Biochemist: The target is Cofilin-1: MASGVAVSDGVIKVFNDMKVRKSSTPEEVKKRKKAVLFCLSEDKKNIILEEGKEILVGDVGQTVDDPYTTFVKMLPDKDCRYALYDATYETKESKKEDLVFIFWAPENAPLKSKMIYASSKDAIKKKLTGIKHELQANCYEEVKDRCTLAEKLGGSAVISLEGKPL

The starting nanobody, numbered sequentially along its chain, is: EVQLVESGGGLVQPGRSLTLSCAASGFTDSNNLMGWYRQAPGKQRELVALIDNGETVYADSVKGRFTISRDNAKNSIYLQMNSLRPEDTALYYCAKGATRPLRGSTDLLTYWGQGTQVTVSS

The two are predicted to dock like this:
């Protein structure tokens, strides 16, 4: 099979918590993830949550004014990452929220890193059952452009992302 | 207009060698990631080799037998394939990354050539 890289239980748990939106107390809602990064473990055998690289729902409107801009700033310029981002967007008909799986592969990442992340992508996606949207990005200029993500969420039907008009 | 044009494929006997070439034209971005992929009948496309800013990586199945190289003056990459085996039979594609991938792309490599056929049989 592929690289032999396994997906940690922590990644799967965070994904399920972000997807299901169980009934929660106000305190629990504040701790729900808005964005997280995944990276390779030190031994390169597992995809794990990257400690300290998250946005919580409770941060938005408090310490985080624009969650998408903040998320983009979390992406390292010299290495690959996967991410989950819970995008809030609007069409003319309704306001929507959907999870997006993001593969960040910047130009300055080591080639071996690009290969490991690219070859492991399908294995991690299989563990993220029901994810509907995927984005691959190679540079900050492309990922900063909200139209890039909006196209994946609903194309021309999307009129705003995170409260910003497109 | 951007183009990737492969050449050098053919029919060869096991144990022989071939050199594939890929000429890139029309690209204006600074992304240097290029490589070779292959697809055998009934199989998924698989990585053969990548080259990026002097670094190279190879699939395990071709290490020690295949060598990727780049000629920046000709804007071309090459794949030297030695000790060819019947399982190397495939359509070989040149591929290139982009600084700004085309919208809708989910792959590391954005641009693909038409492919050149390599057939290894006795």
């Amino acid at each position: 099979m592929a690289s032999g890289v396994a997906v940690s239980d922590g990644v799967i748990k965070v994904f399920n918590d972000m997807k299901v939106r169980k009934s929660s107390t106000p305190e629990e809602v504040k701790k729900r993830k808005k964005a997280v990064l995944f990276c390779l473990s030190e031994d390169k055998k597992n995809i794990i949550l990257e400690e300290g690289k998250e946005i919580l729902v409770g941060d938005v409107g408090q310490t985080v004014d624009d969650p998408y801009t903040t998320f983009v700033k979390m992406l390292p310029d010299k290495d690959c990452r996967y991410a989950l981002y819970d995008a809030t967007y609007e069409t003319k008909e309704s306001k929507k929220e959907d999870l997006v799986f993001i593969f960040w592969a910047p130009e300055n990442a080591p080639l071996k890193s690009k290969m490991i992340y690219a070859s492991s992508k399908d294995a991690i996606k299989k563990k993220l059952t029901g994810i509907k949207h995927e984005l691959q990005a190679n540079c900050y200029e492309e990922v900063k452009d909200r139209c890039t993500l909006a196209e994946k969420l609903g194309g021309s039907a999307v009129i705003s992302l995170e409260g910003k008009p497109l | 207009e951007v183009q990737l044009v492969e050449s050098g494929g053919g029919l060869v006997q096991p144990g022989r060698s071939l050199t594939l070439s890929c000429a890139a034209s029309g690209f204006t971005d600074s992304n240097n990631l290029m490589g070779w992929y292959r697809q055998a009948p009934g199989k998924q496309r698989e990585l053969v080799a990548l080259i990026d800013n002097g670094e190279t990586v190879y699939a395990d199945s071709v290490k020690g037998r295949f060598t990727i190289s780049r000629d920046n003056a000709k804007n071309s990459i090459y794949l030297q394939m030695n000790s060819l085996r019947p399982e190397d039979t495939a359509l070989y594609y040149c591929a290139k990354g982009a600084t700004r991938p085309l919208r809708g792309s989910t792959d590391l490599l954005t641009y693909w050539g038409q492919g050149t056929q390599v057939t290894v049989s006795s």

Structural biologist: All the structures and binding outcomes here are computed, and none is measured in an assay.

Biochemist: What happens when the binder takes Ala98 to Thr and Asp107 to Glu, both in CDR3?

Structural biologist: The design ranks lower than the start. Thr98 keeps the backbone hydrogen bond to cofilin's Asn138, but the longer glutamate loses the aspartate's salt bridge to target Lys121 and only grazes Gln136. That suggests reach matters as well as charge.

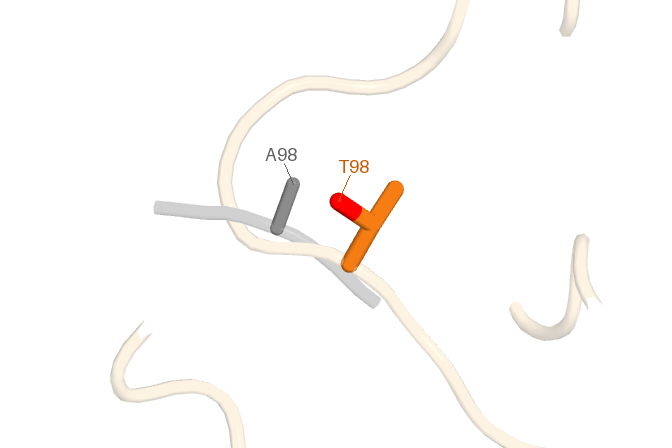
Ala98 to Thr, with the old side chain gray and the new orange; target residues, blue in other close-ups, are too distant to appear. Each close-up shows one of several predicted models, with close polar atoms joined by dashes; the text counts only contacts that most of the models share.

Biochemist: What about Asp52 to Met in CDR2, with Pro101 to Ser in CDR3?

Structural biologist: That pair is computed to be strongly unfavorable. In the start, Asp52 lies against target Leu111 and pairs with Lys114, while Pro101 rests on target Asn138 and Glu142. The mutations remove a charge and a rigid ring, but the variant cannot be placed reliably, so its contacts offer no explanation.

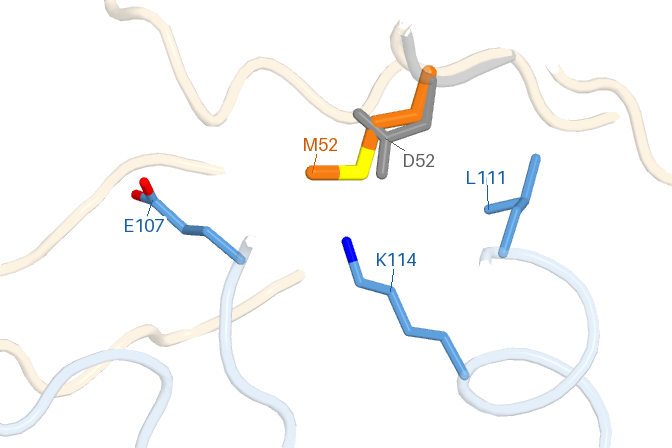
Asp52 to Met, overlaid on the earlier pose beside target Glu107, Leu111 and Lys114.

Biochemist: And Glu55 to Tyr in CDR2, with Gly104 to Phe in CDR3?

Structural biologist: It ranks far below the start. Glu55 originally hydrogen-bonds to the backbone of target Leu111, and the Gly104 backbone bonds to target Lys152. Phenylalanine might crowd the loop or forbid a bend that glycine allows, though without a dependable model of the complex that is conjecture.

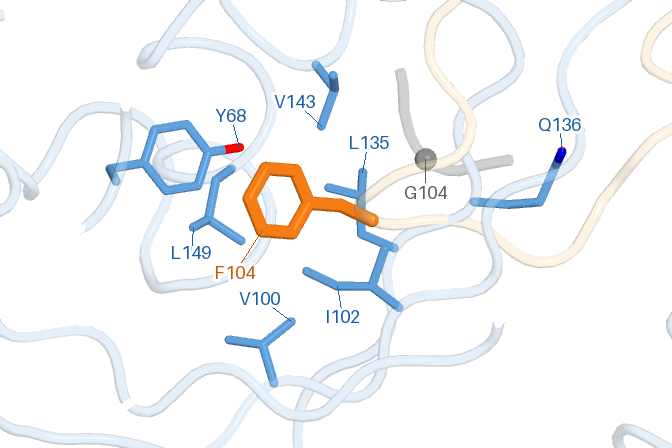
Gly104 to Phe, overlaid on the earlier pose among target residues including Tyr68, Leu135, Gln136 and Leu149.

Biochemist: How do Thr99 to Arg and Leu102 to Pro fare in CDR3?

Structural biologist: They are predicted to be beneficial, and this becomes the working design. Thr99 hydrogen-bonds to target Glu107; arginine makes a salt bridge there and still touches Cys139. Binder position 102 has no lasting contact either way. The backbones of binder Ser105 and Leu108 gain bonds to target Lys152 and Gln136, while binder Asn31 and Glu55 lose contacts. Charge pairing, a stiffer loop or both could be responsible.

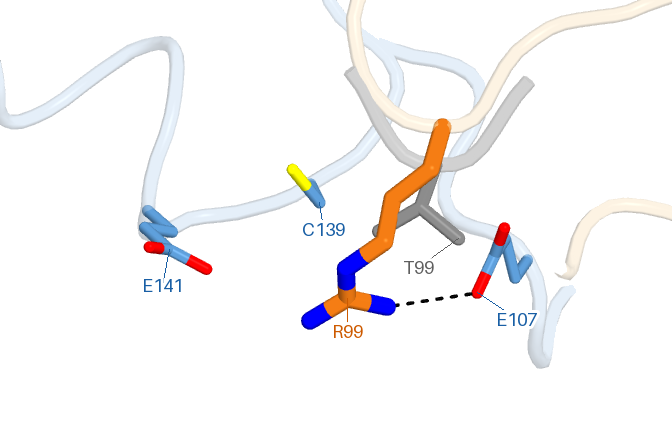
Thr99 to Arg, with target Glu107, Cys139 and Glu141.

Biochemist: On that background, what do Asn53 to Asp in CDR2 and Ala98 to Val in CDR3 do?

Structural biologist: The design underperforms badly in silico. Beforehand, Asn53 has no stable partner and Ala98 bonds through its backbone to target Asn138. No trustworthy arrangement emerges for the variant. Both branched replacements at 98 occur in losing designs, hinting that a small residue fits best, but neither comes alone.

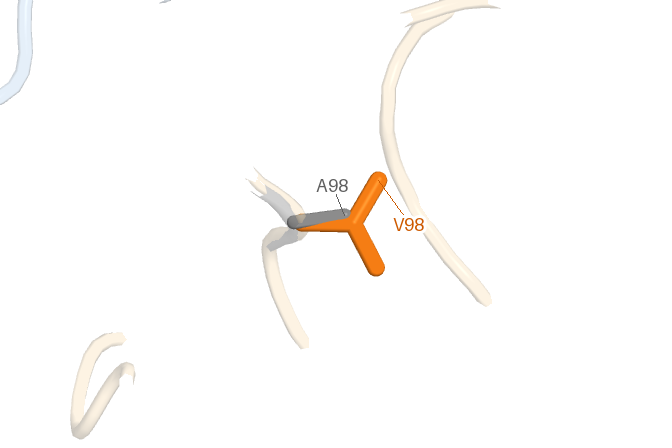
Ala98 to Val, overlaid on the earlier pose, with no target residue near enough to draw.

Biochemist: What about Asn31 to Tyr in CDR1 and Ser105 to Asp in CDR3?

Structural biologist: The modelled interaction gets stronger, so both are carried forward. Where Asn31 hydrogen-bonds to target Glu107, tyrosine lies against that residue and reaches Lys114 with a hydrogen bond. Binder Glu55 also regains contact with target Leu111. Asp105 loses serine's backbone bond to target Lys152, so the tyrosine's broad ring looks the likelier contributor, though its effect is not isolated.

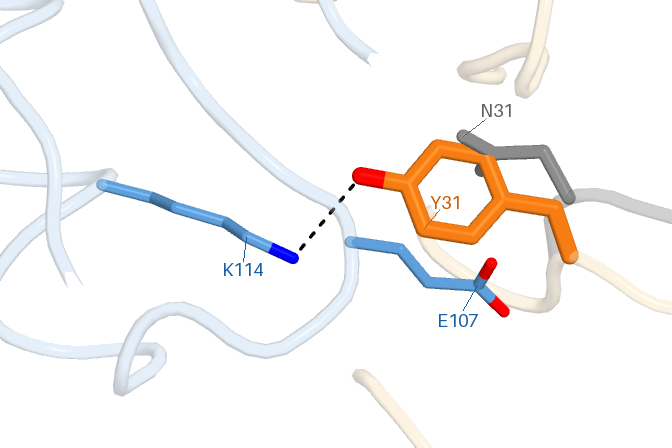
Asn31 to Tyr, with target Glu107 and Lys114.

Biochemist: Then Val57 to Ala in CDR2, with Asp105 to Ser in CDR3?

Structural biologist: This ranks higher and becomes the working design. Ser105 recovers its backbone bond to target Lys152. Alanine, though smaller, touches the same helical residues on cofilin as valine does: Leu111, Lys112 and Met115. The gain could reflect the restored bond, an easier fit against the helix, or both.

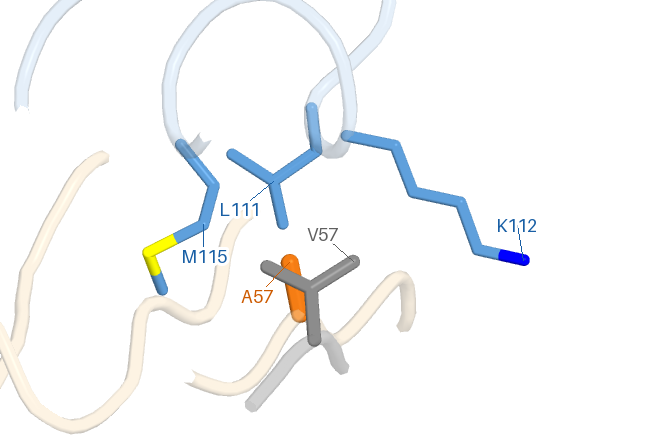
Val57 to Ala, with target Leu111, Lys112 and Met115.

Biochemist: What comes of Arg103 to Pro and Thr106 to Gly in CDR3?

Structural biologist: They are predicted to be neutral, and the working design stays. Proline only brushes target Glu151, which arginine leans against. Glycine loses threonine's contact with target Glu134 but keeps the backbone bond to Lys121. Neither original side chain appears essential.

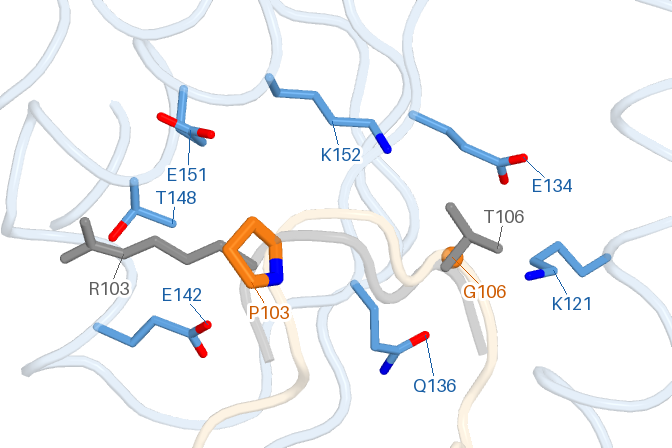
Arg103 to Pro and Thr106 to Gly, with target residues including Lys121, Glu134, Glu151 and Lys152.

Biochemist: Suppose Thr106 to Gly comes with Tyr31 to Asn instead?

Structural biologist: That combination is computed to be unfavorable. Gly106 again holds its backbone bond, but Asn31 scarcely reaches target Glu107. Binder Arg99 loses target Cys139, and binder Pro101 trades target Asn138 for Glu142. Since the previous design tolerates the glycine, suspicion falls on losing the aromatic ring.

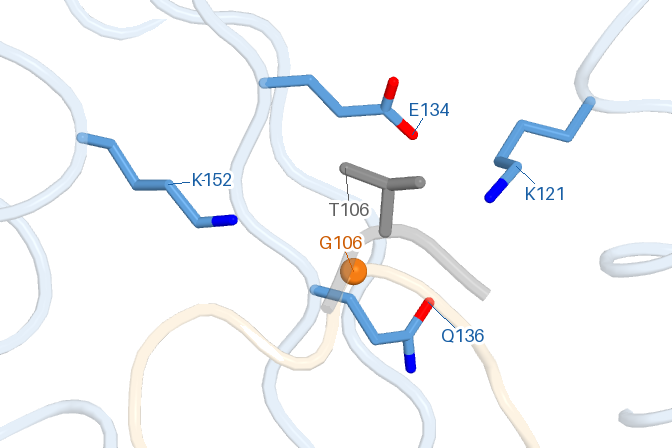
Thr106 to Gly, with target Lys121, Glu134, Gln136 and Lys152.

Biochemist: How about Leu50 to Phe in CDR2 and Thr106 to Gln in CDR3?

Structural biologist: The modelled interaction gets much weaker. Yet Phe50 still meets target Leu111, Lys114 and Met115, and Gln106 keeps threonine's partners. Binder Ala57 loses target Lys112, while CDR1 actually gains contacts. A bulky ring may sit poorly against the helix, but the contacts do not explain so large a drop.

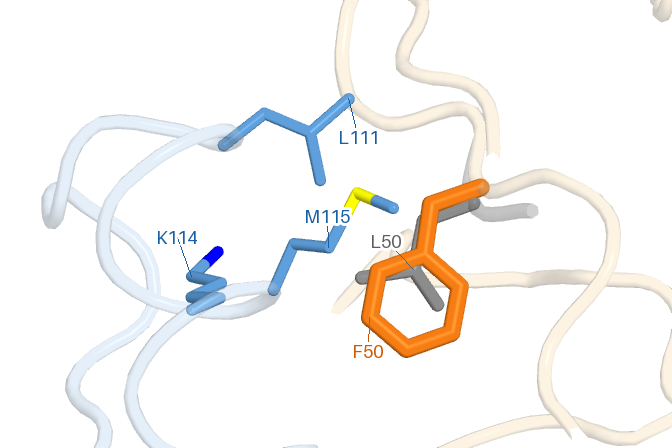
Leu50 to Phe, with target Leu111, Lys114 and Met115.

Biochemist: And Tyr31 to Lys with Thr106 to Asp?

Structural biologist: It ranks below the working design. Despite its positive charge, Lys31 only skims target Glu107 and Asn138. Asp106 keeps the backbone bond and adds a salt bridge to target Lys152, but also sits close to the negatively charged Glu134. Repulsion there, or the missing tyrosine, may outweigh the new pairing.

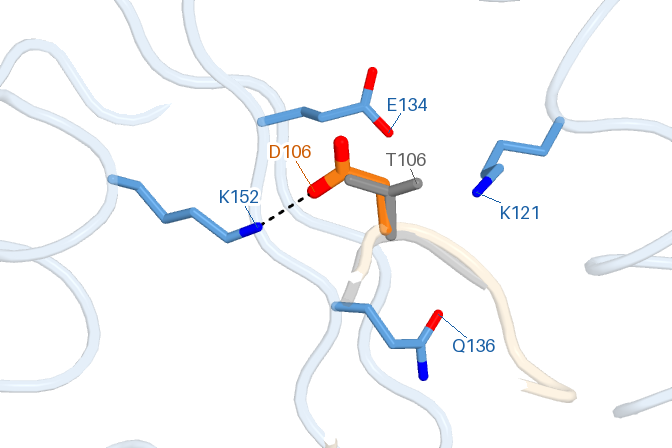
Thr106 to Asp, with target Lys121, Glu134, Gln136 and Lys152.

Biochemist: What does Tyr31 to Asn do alongside Ala57 to His?

Structural biologist: The pair is predicted to be highly deleterious. Asn31 stays against target Glu107 this time, but His57 keeps only target Met115, losing Leu111 and Lys112. Binder Leu47 and Leu50 lose target Met115 and Lys114 respectively, and binder Ser105 loses its bond. Although binder Glu55 gains contacts, I infer that histidine is too large to let the helix seat well.

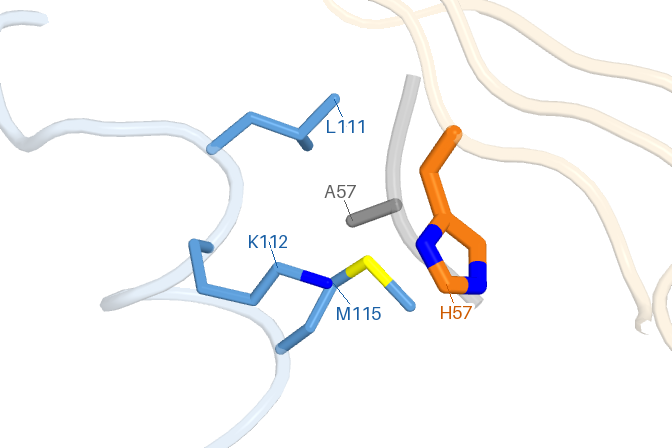
Ala57 to His, with target Leu111, Lys112 and Met115.

Biochemist: What about Thr56 to Ile in CDR2 and Leu108 to Tyr in CDR3?

Structural biologist: This design underperforms in silico. Either residue at 56 has only glancing contact with target Leu111. Tyr108 retains target Ala118 and reaches Phe103 and Ala105, but gives up Lys114 and the backbone bond to Gln136. The salt bridge from binder Asp107 to target Lys121 also goes, so accommodating the ring may displace this stretch of loop.

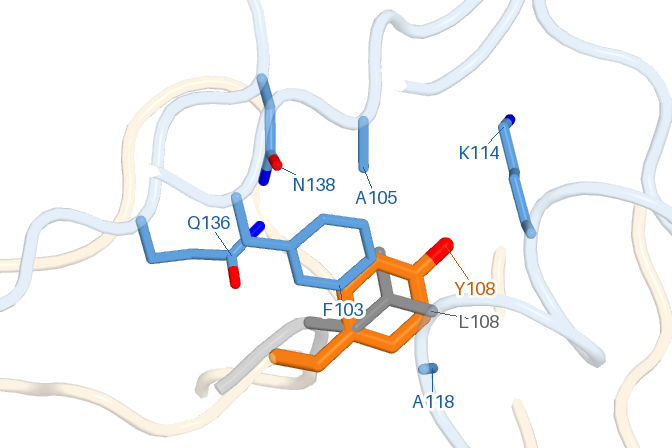
Leu108 to Tyr, with target residues including Phe103, Ala105, Lys114, Ala118 and Gln136.

Biochemist: How do Pro101 to Tyr and Asp107 to Thr in CDR3 compare?

Structural biologist: They are computed to be unfavorable. Tyr101 keeps proline's contact with target Asn138, touches Gln136 and adds hydrogen bonds to Asn138 and Glu142. Uncharged Thr107, however, cannot form the salt bridge to target Lys121. The added contacts apparently fail to make up for losing that bridge, proline's rigidity, or both.

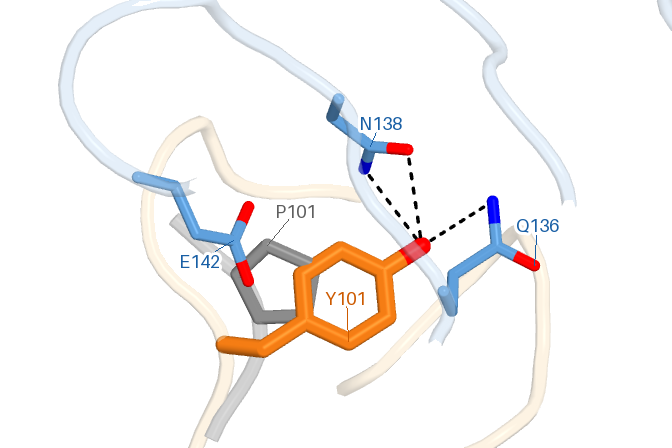
Pro101 to Tyr, with target Gln136, Asn138 and Glu142.

Biochemist: And Leu33 to Phe in CDR1, with Ala57 to Ile in CDR2?

Structural biologist: That ranks far lower. Phe33 settles against target Leu111 and Lys114, which leucine hardly reaches, but Ile57 keeps only Leu111. The binder shifts, and its Leu47, Leu50 and Pro101 lose target Met115, Lys114 and Asn138 respectively. Extra bulk from either mutation plausibly pushes it out of position.

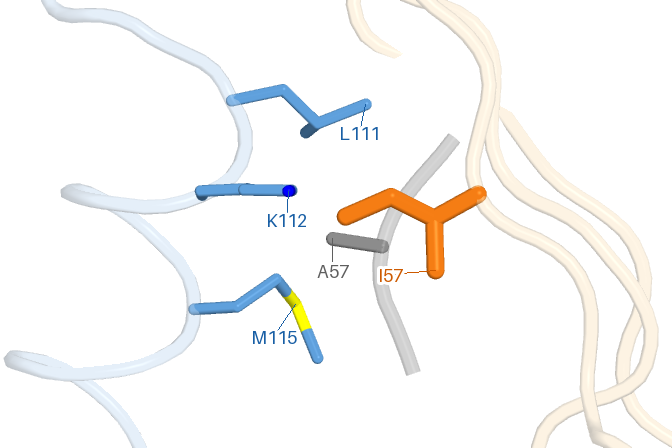
Ala57 to Ile, with target Leu111, Lys112 and Met115.

Biochemist: What happens with Asp52 to Asn in CDR2 and Arg103 to Pro in CDR3?

Structural biologist: The modelled interaction is about unchanged, so neither is kept. Asn52 stays against target Leu111 without the salt bridge to Lys114, and Pro103 loosens the contact with target Glu151. That bridge seems dispensable when the side chain keeps its shape.

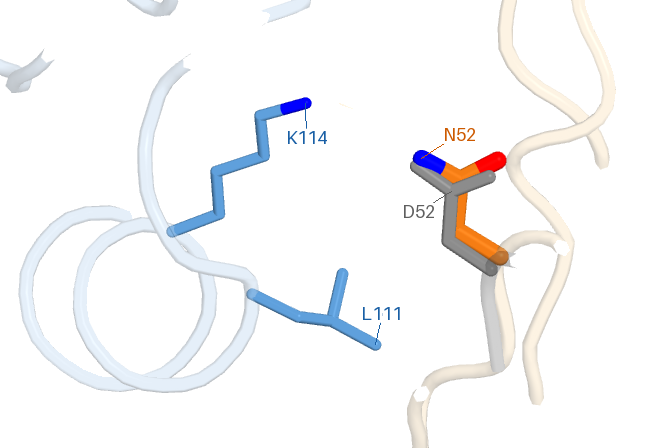
Asp52 to Asn, with target Leu111 and Lys114.

Biochemist: Which design ranks highest overall?

Structural biologist: The one carrying Asn31 to Tyr, Val57 to Ala, Thr99 to Arg and Leu102 to Pro. It ranks far above the start, with a confidently predicted interface: EVQLVESGGGLVQPGRSLTLSCAASGFTDSYNLMGWYRQAPGKQRELVALIDNGETAYADSVKGRFTISRDNAKNSIYLQMNSLRPEDTALYYCAKGARRPPRGSTDLLTYWGQGTQVTVSS

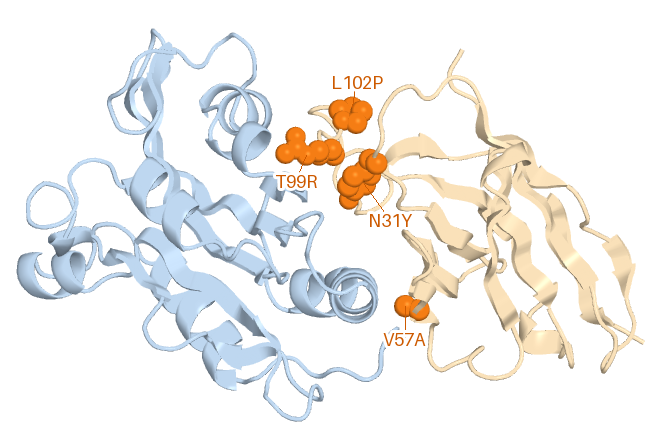
The final complex, with cofilin pale blue, the binder pale orange and side chains that differ from the start as orange spheres.

Biochemist: So what does cofilin want from a binder?

Structural biologist: The mutations come in pairs, so preferences at single positions are inferences. Against the target helix bearing Leu111, Lys114 and Met115, the predictions favor hydrophobic side chains of modest size: binder Leu47 in the framework, Leu50, Leu108 and a small Ala57. Around target Glu107, they favor an aromatic Tyr31 and a positive Arg99 on the binder. They also favor binder Asp107 paired with target Lys121, and a CDR3 whose backbone can bond to target Lys121, Gln136, Asn138 and Lys152, with small residues at binder positions 98, 104 and 105.

The binder's charge at 52 and its side chains at 103 and 106 look more negotiable, although designs with aspartate or glutamine at 106 rank lower. Above all, the predictions disfavor added bulk against the helix and changes that cost the Lys121 salt bridge, even when new contacts appear elsewhere.